A nanobody against a cupin domain-containing protein from Acidobacteriota

The target is a cupin domain-containing protein from Acidobacteriota; the sequence used may be one domain of a longer protein. Cupins are named for their small barrel of beta strands. The binder is a nanobody, a single antibody domain that grips its target mainly through three loops, CDR1 to CDR3. All structures and outcomes described here were computed, and none was measured in a laboratory. Residue numbers run sequentially along each chain as shown, not by an antibody numbering scheme.

Target sequence: MKFTLEEFLAKLPSPADEKWKGGVWDVEALRKKNVSLVFFAPRGTDYQTFHDEDEFYFIIRGWGELTIDDKTFSCETGDAFFVPAKVSHHFENFTDDFATWAIFF

Starting nanobody: QVQLQESGGGLVQAGGSLRLSCAASERTSNIGAMGWFRQGPGKEREFAAAISWFGTITYYADSVKGRFTISRDNDKNTVYLQMNSLKPDDTAVYYCAAIRSIFASDPVDENYYDYWGQGTQVTVSS

Co-folded model of the target and the binder:
């Protein structure tokens, strides 16, 4: 089973609505038991706060910044990040082509 | 776009049980957390129970904890609410709801929920 950048960019965004005027820029590619692979290509503002799962992010296109708790890291294509469960985080200052794979577990 | 269809409401005697179901439409592949909210007579709508998009983490209001159990069948995009030891104070319209975003999600906060069912009446007689 293969998941490509082009395939998943073409699926996004999910349609806009009153709350999500730019649409929703995440989509789950695979769910197996306690693991999920999610394509996340934020546009505009990343409104994340925290979630109850542990998470890896793999930066696959573009560049930006990831704030985890009160510390901000630069993000470049090829970088990986671990975000522990319940820790607040969000991307910001990212390029218009920014894209990641996220693994939740 | 996602349509939620509740079922299983009705009239039950105090101490009884009901099981609510909520099916999400097949047209969406991306449904995050799902939950149940309820509105009793003359009250504001309040959180009752929610389950994460994986189905592994559950959330309950204090008023229902230990009596209600939420579960999720991801193959069917269906969430269930098993309500046991029902009390007259549980009388309400029960609304199924779903969050669109996996990342911008707080399962206990109704402001994060994008899709809402029409509601199903649960009436608990004394």
């Amino acid at each position: 089973m293969k998941f490509t950048l082009e395939e998943f960019l073409a699926k996004l965004p999910s349609p806009a609505d009153e709350k999500w005027k730019g649409g929703v820029w995440d989509v789950e590619a695979l769910r197996k038991k306690n693991v999920s692979l999610v394509f996340f290509a934020p546009r505009g503002t990343d409104y994340q706060t925290f979630h109850d799962e542990d998470e890896f992010y793999f930066i696959i296109r573009g560049w930006g910044e990831l704030t985890i708790d009160d510390k901000t890291f630069s993000c470049e294509t090829g970088d990986a990040f671990f975000v522990p469960a319940k820790v607040s985080h969000h991307f910001e200052n990212f390029t218009d082509d920014f894209a990641t794979w996220a693994i939740f577990f | 776009q996602v349509q939620l269809q509740e079922s299983g409401g009705g009239l039950v005697q105090a101490g009884g049980s009901l099981r609510l179901s909520c099916a999400a439409s097949e047209r969406t592949s991306n449904i995050g957390a799902m939950g149940w909210f309820r509105q009793g007579p003359g009250k504001e709508r309040e959180f009752a129970a929610a389950i994460s998009w994986f189905g592994t983490i559950t959330y309950y209001a204090d008023s229902v904890k230990g009596r209600f159990t939420i579960s999720r069948d991801n193959d069917k995009n269906t969430v269930y609410l098993q309500m046991n030891s029902l009390k007259p104070d549980d009388t309400a319209v029960y609304y199924c709801a779903a969050i669109r975003s996996i990342f911008a999600s707080d399962p206990v906060d109704e402001n994060y929920y994008d899709y809402w069912g029409q509601g199903t009446q649960v009436t608990v007689s004394s």

In its modelled pose, the starting nanobody lay across the target's strands and nearby loops. At the centre, Phe103 of CDR3 filled a greasy pocket formed by the target's Val38, Phe40, Tyr57, Ala102 and Phe104, with Asp26 and Gln48 at its rim. Ile102 sat beside it on the target's Val38 and Phe104. In CDR2, Trp53 and Phe54 covered the target's Phe104 and Ser36, while Tyr59 hydrogen-bonded to the target's Asp52. Polar contacts lay around this core: the binder's Asn30 and Ser101 bonded to the target's Asp26, Arg100 formed a salt bridge with the target's Asp17, and Asp114 formed another with the target's Lys19. Each round below changed the running best, which at first was this starting design.

Round 1 tested the mutation Phe54Leu in CDR2. It was predicted to be helpful, and became the running best. Phe54 had rested on the target's Asn34, Val35, Ser36 and Phe104. Leu54 kept all four and also touched the target's Arg31, while Phe103 lost its contact with the target's Ala102. A smaller greasy side chain without a ring may simply fit this mixed patch more easily.

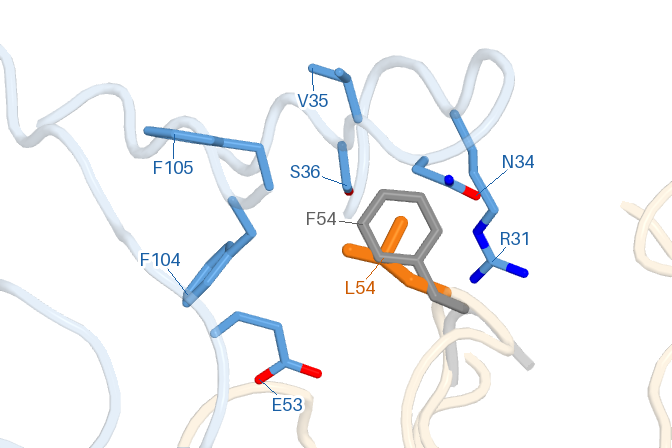
Phe54Leu in close-up, with the old side chain in gray, the new one in orange and the target's Arg31, Asn34, Val35, Ser36, Glu53, Phe104 and Phe105 in blue. These views use one predicted model apiece and draw its polar contacts as dashes; the description keeps to bonds found in a majority of the models.

Round 2 combined Leu54Ser, Tyr59Phe, Ser101Thr and Ser105Gly. Together they were predicted to be very harmful, and the running best stayed as it was. Before the change, Leu54 covered the greasy patch around the target's Phe104, Tyr59 hydrogen-bonded to the target's Asp52, Ser101 bonded to the target's Asp26, and the backbone of residue 105 bonded to the target's Thr49. The model could not settle on a placement for the variant, so no new contacts can be compared. One likely factor is that Ser54 is too small and polar to replace leucine's greasy cover, but the four mutations cannot be separated.

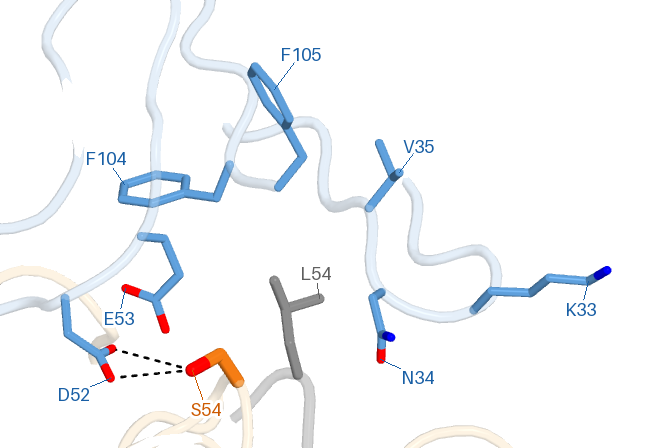
Leu54Ser in close-up, with the target's Lys33, Asn34, Val35, Asp52, Glu53, Phe104 and Phe105.

Round 3 brought in Leu54Phe, Tyr59His and Ser101Asn. The set was predicted to be harmful and was not carried forward. Phe54 touched more of the target than Leu54 had, adding Glu53 and Phe105, and His59 kept the hydrogen bond to the target's Asp52. Asn101 still lay against the target's Trp20 and gained Val24, but lost the bond to the target's Asp26. Nearby, Trp53 lost its hydrogen bonds to the target's Glu28 and Ser36. The lost polar bonds may have outweighed the extra surface contact.

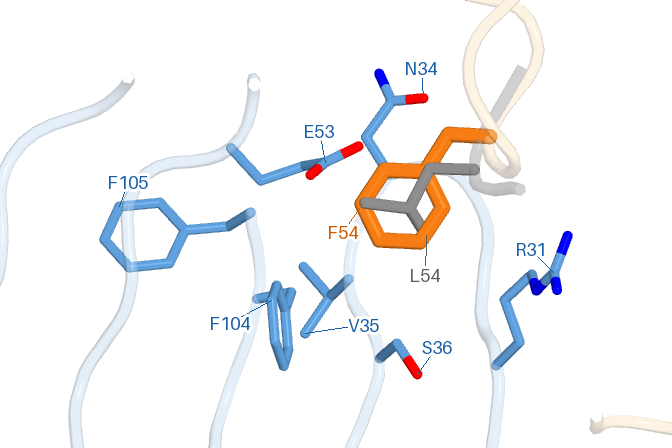
Leu54Phe in close-up, with the target's Arg31, Asn34, Val35, Ser36, Glu53, Phe104 and Phe105.

Round 4 tried Trp53Leu, Ile57Thr and Asn111Arg. As a group they were predicted to be strongly helpful, and the variant became the running best. Trp53 had spread over the target's Arg31, Ser36, Glu53 and Phe104 and had bonded to Glu28, Ser36 and Arg31; Leu53 kept only the contact with Phe104. Thr57 still sat on the target's Asp52 and now hydrogen-bonded to it, as isoleucine's side chain could not. Position 111 went on bonding to the target's Lys19 through its backbone, so the new arginine side chain showed no contact of its own. Neighbouring Ser52 and Leu54 gained hydrogen bonds to the target's Glu53. Position 53 lost so much contact that the listed contacts do not fully explain the gain, and no single mutation can be credited.

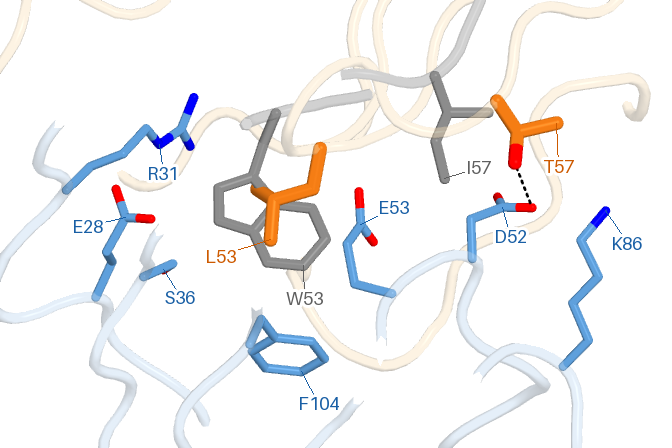
Trp53Leu and Ile57Thr in close-up, with the target's Glu28, Arg31, Ser36, Asp52, Glu53, Lys86 and Phe104.

Round 5 changed CDR2 and CDR3 together with Ser52Val, Phe103Tyr and Ser105Gly. This was predicted to be very harmful, so the running best did not change. Ser52 had bonded to the target's Glu53, Phe103 had filled the central pocket, and residue 105 had bonded to the target's Thr49 through its backbone. The variant had no reliable modelled placement. Tyrosine would bring a polar hydroxyl into a largely greasy pocket, which may have contributed, though the round does not isolate it.

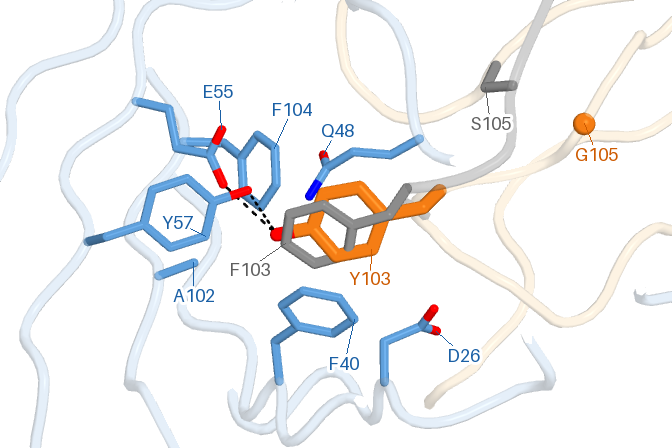
Phe103Tyr and Ser105Gly in close-up, with the target's Asp26, Phe40, Gln48, Glu55, Tyr57, Ala102 and Phe104.

Round 6 made the mutations Asn30Val, Ser101Val and Ile102Asp. They were predicted to be very harmful in combination, and the running best was kept. Asn30 had bonded to the target's Asp26 and to the backbone of Asp26 and Glu28; Ser101 had also bonded to Asp26, and Ile102 had sat on the target's Val38 and Phe104. No trustworthy pose emerged for the variant. As an inference, two valines remove side chains able to hydrogen-bond to Asp26, and Asp102 adds a negative charge close to that same acidic residue.

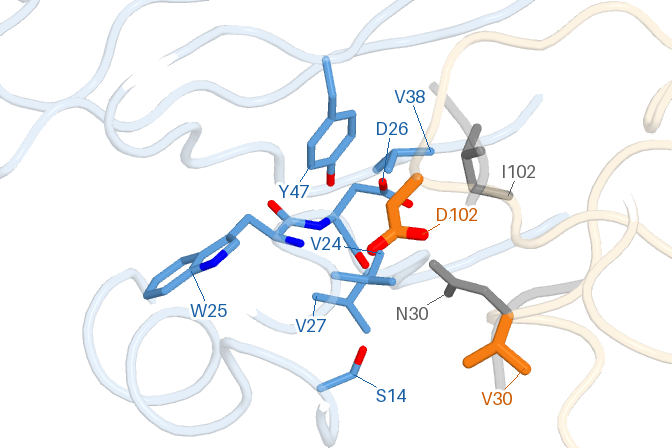
Ile102Asp and Asn30Val, with the variant laid onto the earlier design's pose, near the target's Ser14, Val24, Trp25, Asp26, Val27, Val38 and Tyr47.

Round 7 paired Leu53Met and Leu54Ser with Ile102Thr and Ser105Ala. The prediction was again very harmful, and none of the four was carried forward. Leu53, Leu54 and Ile102 had all rested on the target's Phe104, while residue 105 had used its backbone to bond to the target's Thr49. The model gave no dependable placement for the new side chains. Serine and threonine are both more polar than the residues they replaced, so weaker greasy cover over Phe104 is a plausible cause.

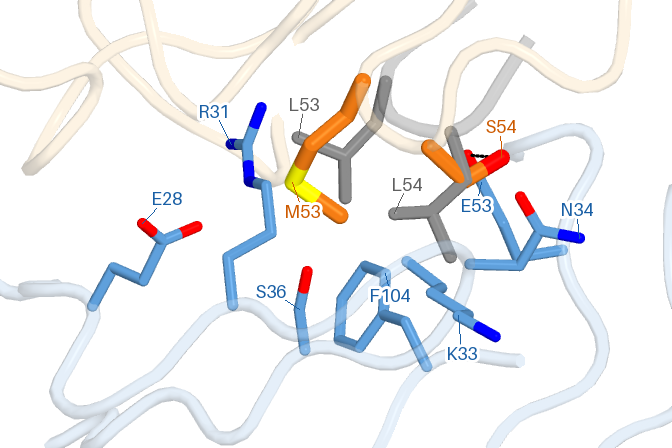
Leu54Ser and Leu53Met in close-up, with the target's Glu28, Arg31, Lys33, Asn34, Ser36, Glu53 and Phe104.

Round 8 altered four neighbours in CDR3: Ala104Val, Ser105Asn, Asp106Gly and Pro107Gly. They were predicted to be helpful together and were carried forward as the running best. Val104 kept its contact with the target's Trp20 but lost Tyr47. Asn105 kept the backbone bond to the target's Thr49, lay against Phe50 and gained a hydrogen bond to Asp52. Asp106 and Pro107 had made only slight contact with the target, and the glycines made even less. Thr57 lost its bond to Asp52. The longer polar side chain of Asn105 may have helped by reaching Asp52, but the round does not isolate it.

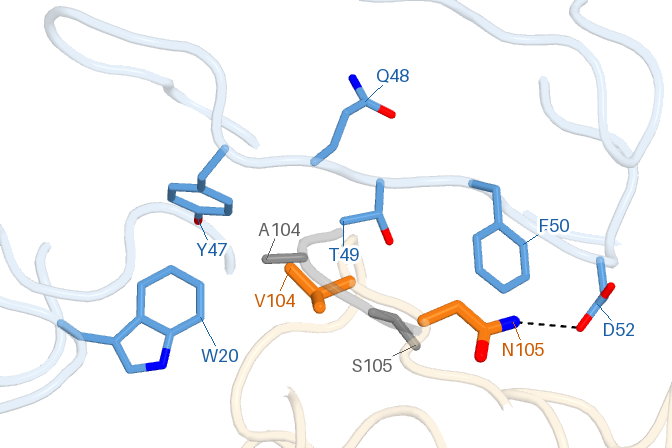
Ala104Val and Ser105Asn in close-up, with the target's Trp20, Tyr47, Gln48, Thr49, Phe50 and Asp52.

Round 9 made one mutation, Arg100Pro. On its own it was predicted to be very harmful, leaving the running best in place. Arg100 had formed a salt bridge with the target's Asp17, bonded to the backbone of the target's Pro15 and lain against Val24. The variant's placement was too uncertain to read. Proline has no charge with which to answer Asp17, a likely reason for the loss.

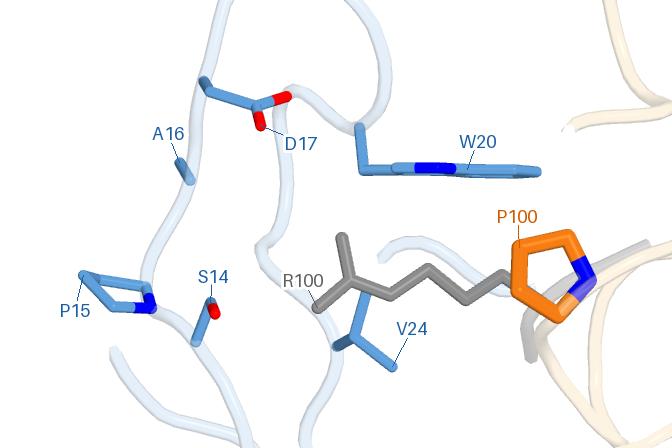
Arg100Pro in close-up, with the target's Ser14, Pro15, Ala16, Asp17, Trp20 and Val24.

Round 10 tested Leu54Tyr, Ile102Phe and Asn105Leu. The three were predicted to be very harmful and were dropped. Tyr54 gained hydrogen bonds to the target's Ser36, side chain and backbone, but lost contact with Arg31, Val35 and Phe105. Phe102 kept its earlier contacts and added the target's Arg31. Leu105 kept the backbone bond to Thr49 but lost the bond to Asp52, which a leucine side chain cannot make. Ser52 and Thr56 also lost their bonds to the target's Glu53. Lost polar bonds may explain part of the result, with the shares unknown.

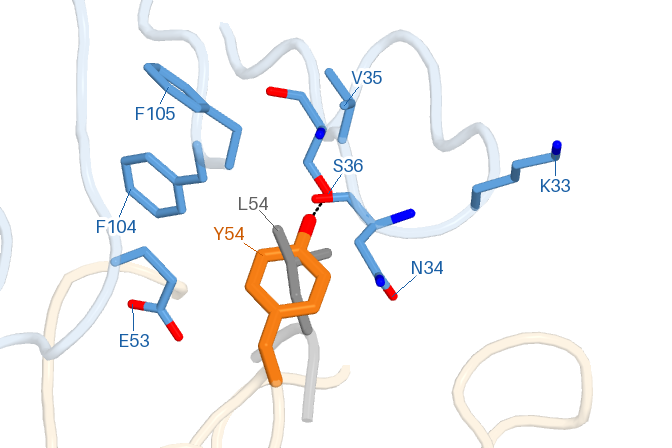
Leu54Tyr in close-up, with the target's Lys33, Asn34, Val35, Ser36, Glu53, Phe104 and Phe105.

Round 11 made the single mutation Asp114Trp. It was predicted to be very harmful, and the running best remained. Asp114 had formed a salt bridge with the target's Lys19 and a hydrogen bond to Trp20. Trp114 lost both and rested on the target's Asp17 instead. Replacing a negative charge with a large neutral ring beside a lysine is the probable cause.

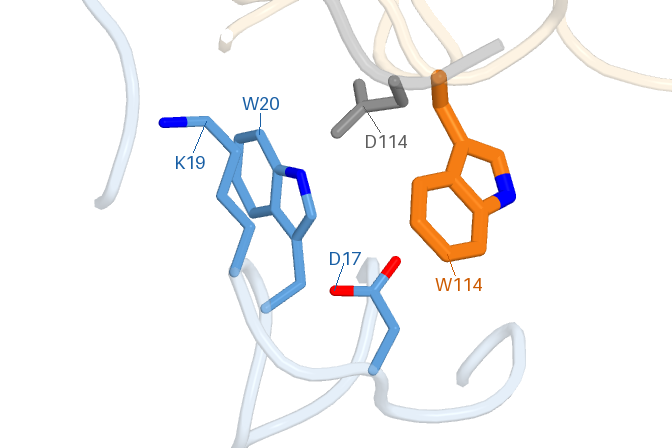
Asp114Trp in close-up, with the target's Asp17, Lys19 and Trp20.

Round 12 combined Leu54Pro, Thr56Met, Thr57Ile and Arg111Asn. Their joint effect was predicted to be very harmful, and they were not kept. The whole binder moved in the model. Pro54 now made only glancing contact with the target's Tyr47, and positions 56, 57 and 111 had no lasting contact with the target. Thr56 had previously bonded to the target's Glu53, and residue 111 to Lys19 through its backbone. Because the pose shifted, these losses cannot be assigned to particular mutations.

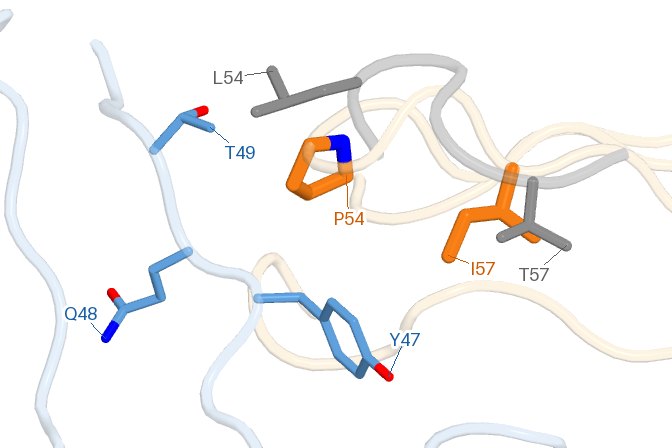
Leu54Pro and Thr57Ile, with the old binder laid onto the new pose, near the target's Tyr47, Gln48 and Thr49.

Round 13 introduced Ile31Thr, Leu54Phe, Ser101Gly and Asn105Ile. The group was predicted to be very harmful, so the running best stood. Ile31 had bonded to the target's Arg31 through its backbone, Ser101 to Asp26 and Asn105 to Asp52, while Leu54 had covered the patch around Phe104. The variant could not be placed with confidence. Neither Gly101 nor Ile105 has a side chain able to hydrogen-bond to those acidic residues, which may have mattered.

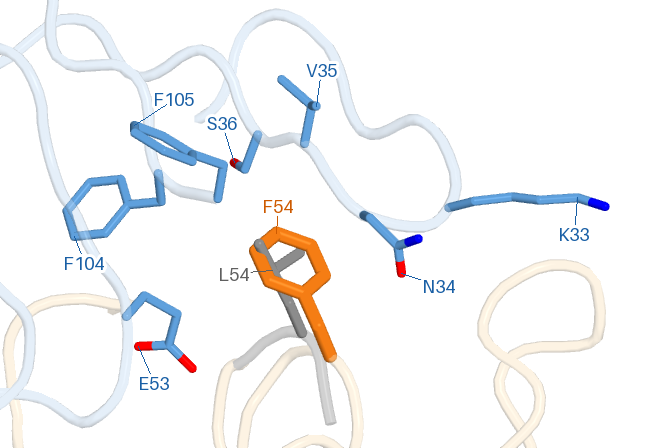
Leu54Phe in close-up, with the target's Lys33, Asn34, Val35, Ser36, Glu53, Phe104 and Phe105.

Round 14 tried Leu53Phe alone. This mutation was predicted to be harmful, and was not carried forward. Phe53 touched more of the target than Leu53, adding Glu28, Arg31 and Ser36 to Phe104. Around it, however, Ile31 lost its backbone bond to the target's Arg31, and Leu54 lost Val35 and Phe105. The bulkier ring may have gained its contacts at its neighbours' expense.

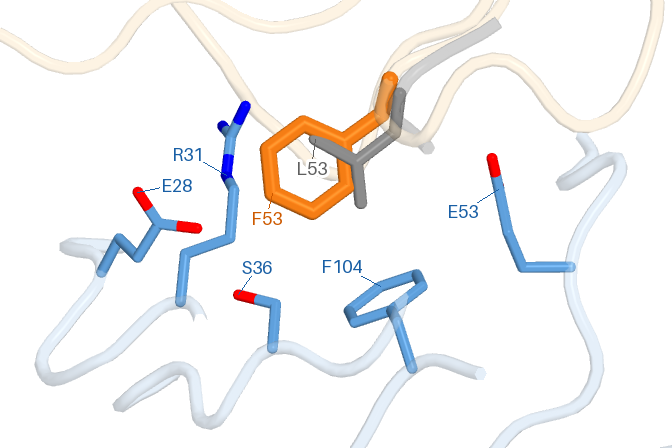
Leu53Phe in close-up, with the target's Glu28, Arg31, Ser36, Glu53 and Phe104.

Round 15 tested Ile31Leu, Ile102Pro and Phe103Met. The combination was predicted to be harmless, with no clear change either way, and the running best was retained. Leu31 kept the backbone bond to the target's Arg31. Pro102 kept Val38 but lost Glu28, Phe104 and the backbone bond to Asp26. Met103 still filled most of the central pocket, losing Ala102 but gaining Tyr47 and a backbone bond to His51. Methionine is also greasy, which may be why the pocket accepted it.

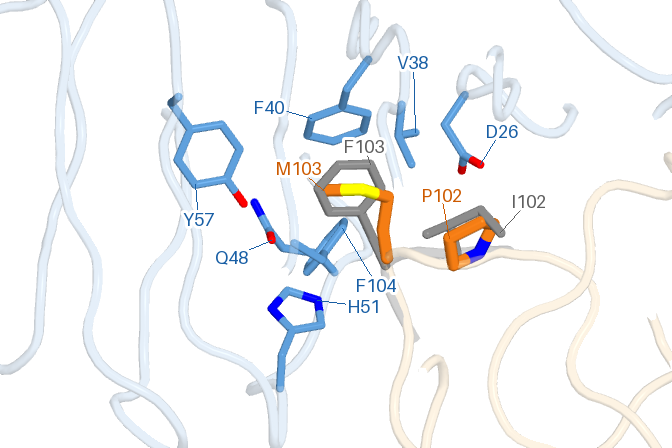
Phe103Met and Ile102Pro in close-up, with the target's Asp26, Val38, Phe40, Gln48, His51, Tyr57 and Phe104.

Round 16 combined Ile31Phe, Leu54Lys, Arg100Trp and Val104Ile. Together they were predicted to be very harmful, and the running best was unchanged. Leu54 had lain beside the target's Arg31 and Phe104, Arg100 had paired with Asp17, and Val104 had rested on Trp20. No firm pose was found for the variant. Charge offers one plausible reason: Lys54 would bring a positive charge near Arg31, while Trp100 would remove the one facing Asp17.

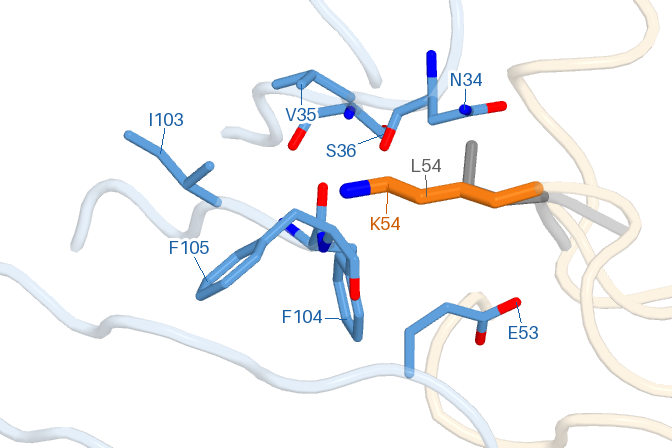
Leu54Lys, with the variant laid onto the earlier design's pose, near the target's Asn34, Val35, Ser36, Glu53, Ile103, Phe104 and Phe105.

Round 17 made the mutation Tyr113Lys by itself. It was predicted to be very harmful, and the running best was kept. Tyr113 had only grazed the target's Lys19, and the variant had no reliable placement. A lysine there would set two positive charges near each other, but so slight a contact does not explain the size of the effect.

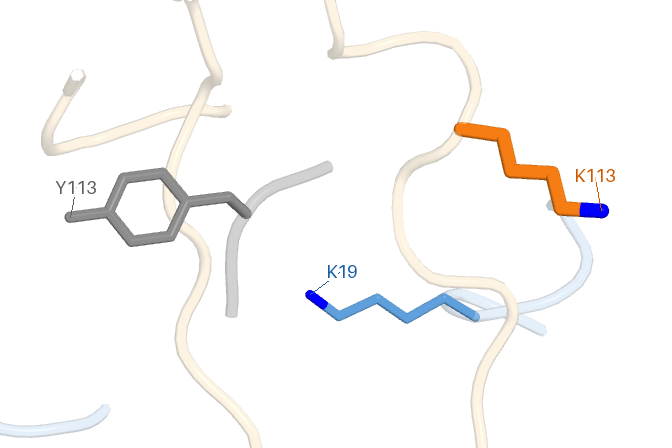
Tyr113Lys, with the variant laid onto the earlier design's pose, near the target's Lys19.

The best design overall was therefore the one from round 8, predicted to be far better than the starting nanobody. It carries Trp53Leu, Phe54Leu, Ile57Thr, Ala104Val, Ser105Asn, Asp106Gly, Pro107Gly and Asn111Arg.

Final nanobody: QVQLQESGGGLVQAGGSLRLSCAASERTSNIGAMGWFRQGPGKEREFAAAISLLGTTTYYADSVKGRFTISRDNDKNTVYLQMNSLKPDDTAVYYCAAIRSIFVNGGVDERYYDYWGQGTQVTVSS

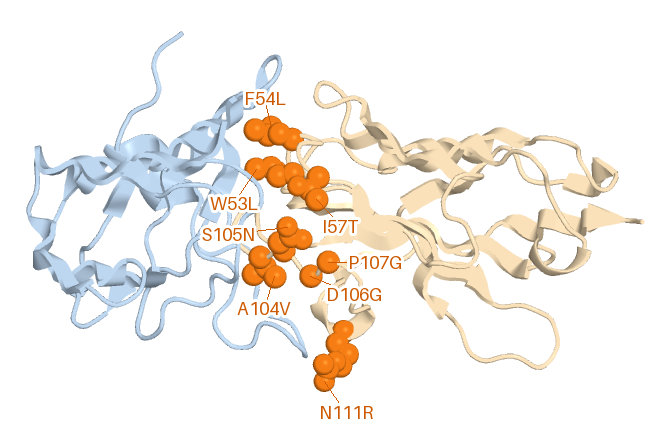
The whole final complex, with the target in pale blue, the binder in pale orange and the side chains that differ from the start as orange spheres.

What does this target want from a binder? The predictions favor a greasy centre held by polar and charged contacts around it. Position 103 should fill the central pocket with a greasy side chain: phenylalanine served throughout, and methionine was tolerated in a group. Positions 53 and 54 favor leucine over the target's Phe104. Phenylalanine was predicted to be worse at each when compared directly, even where it touched more, so more contact is not always better. Serine, proline, tyrosine and lysine at 54 appeared only in harmful groups, which is weaker evidence. Position 102 suits isoleucine, though proline was tolerated in a group.

Around that centre, the target's acidic residues favor partners that can hydrogen-bond or carry a positive charge. Arg100 facing Asp17 has the firmest support, since changing it alone was predicted to be very harmful. Asn30 and Ser101 facing Asp26, and Asn105 and Tyr59 facing Asp52, fit the same pattern, but their replacements were tested only in groups. On the other side, the target's Lys19 favors the negative charge of Asp114, and Tyr113 beside it is best left alone. The predictions advise against removing these charged partners, placing like charges together, trading the polar side chains for greasy ones, or putting bulky rings at 53 and 54.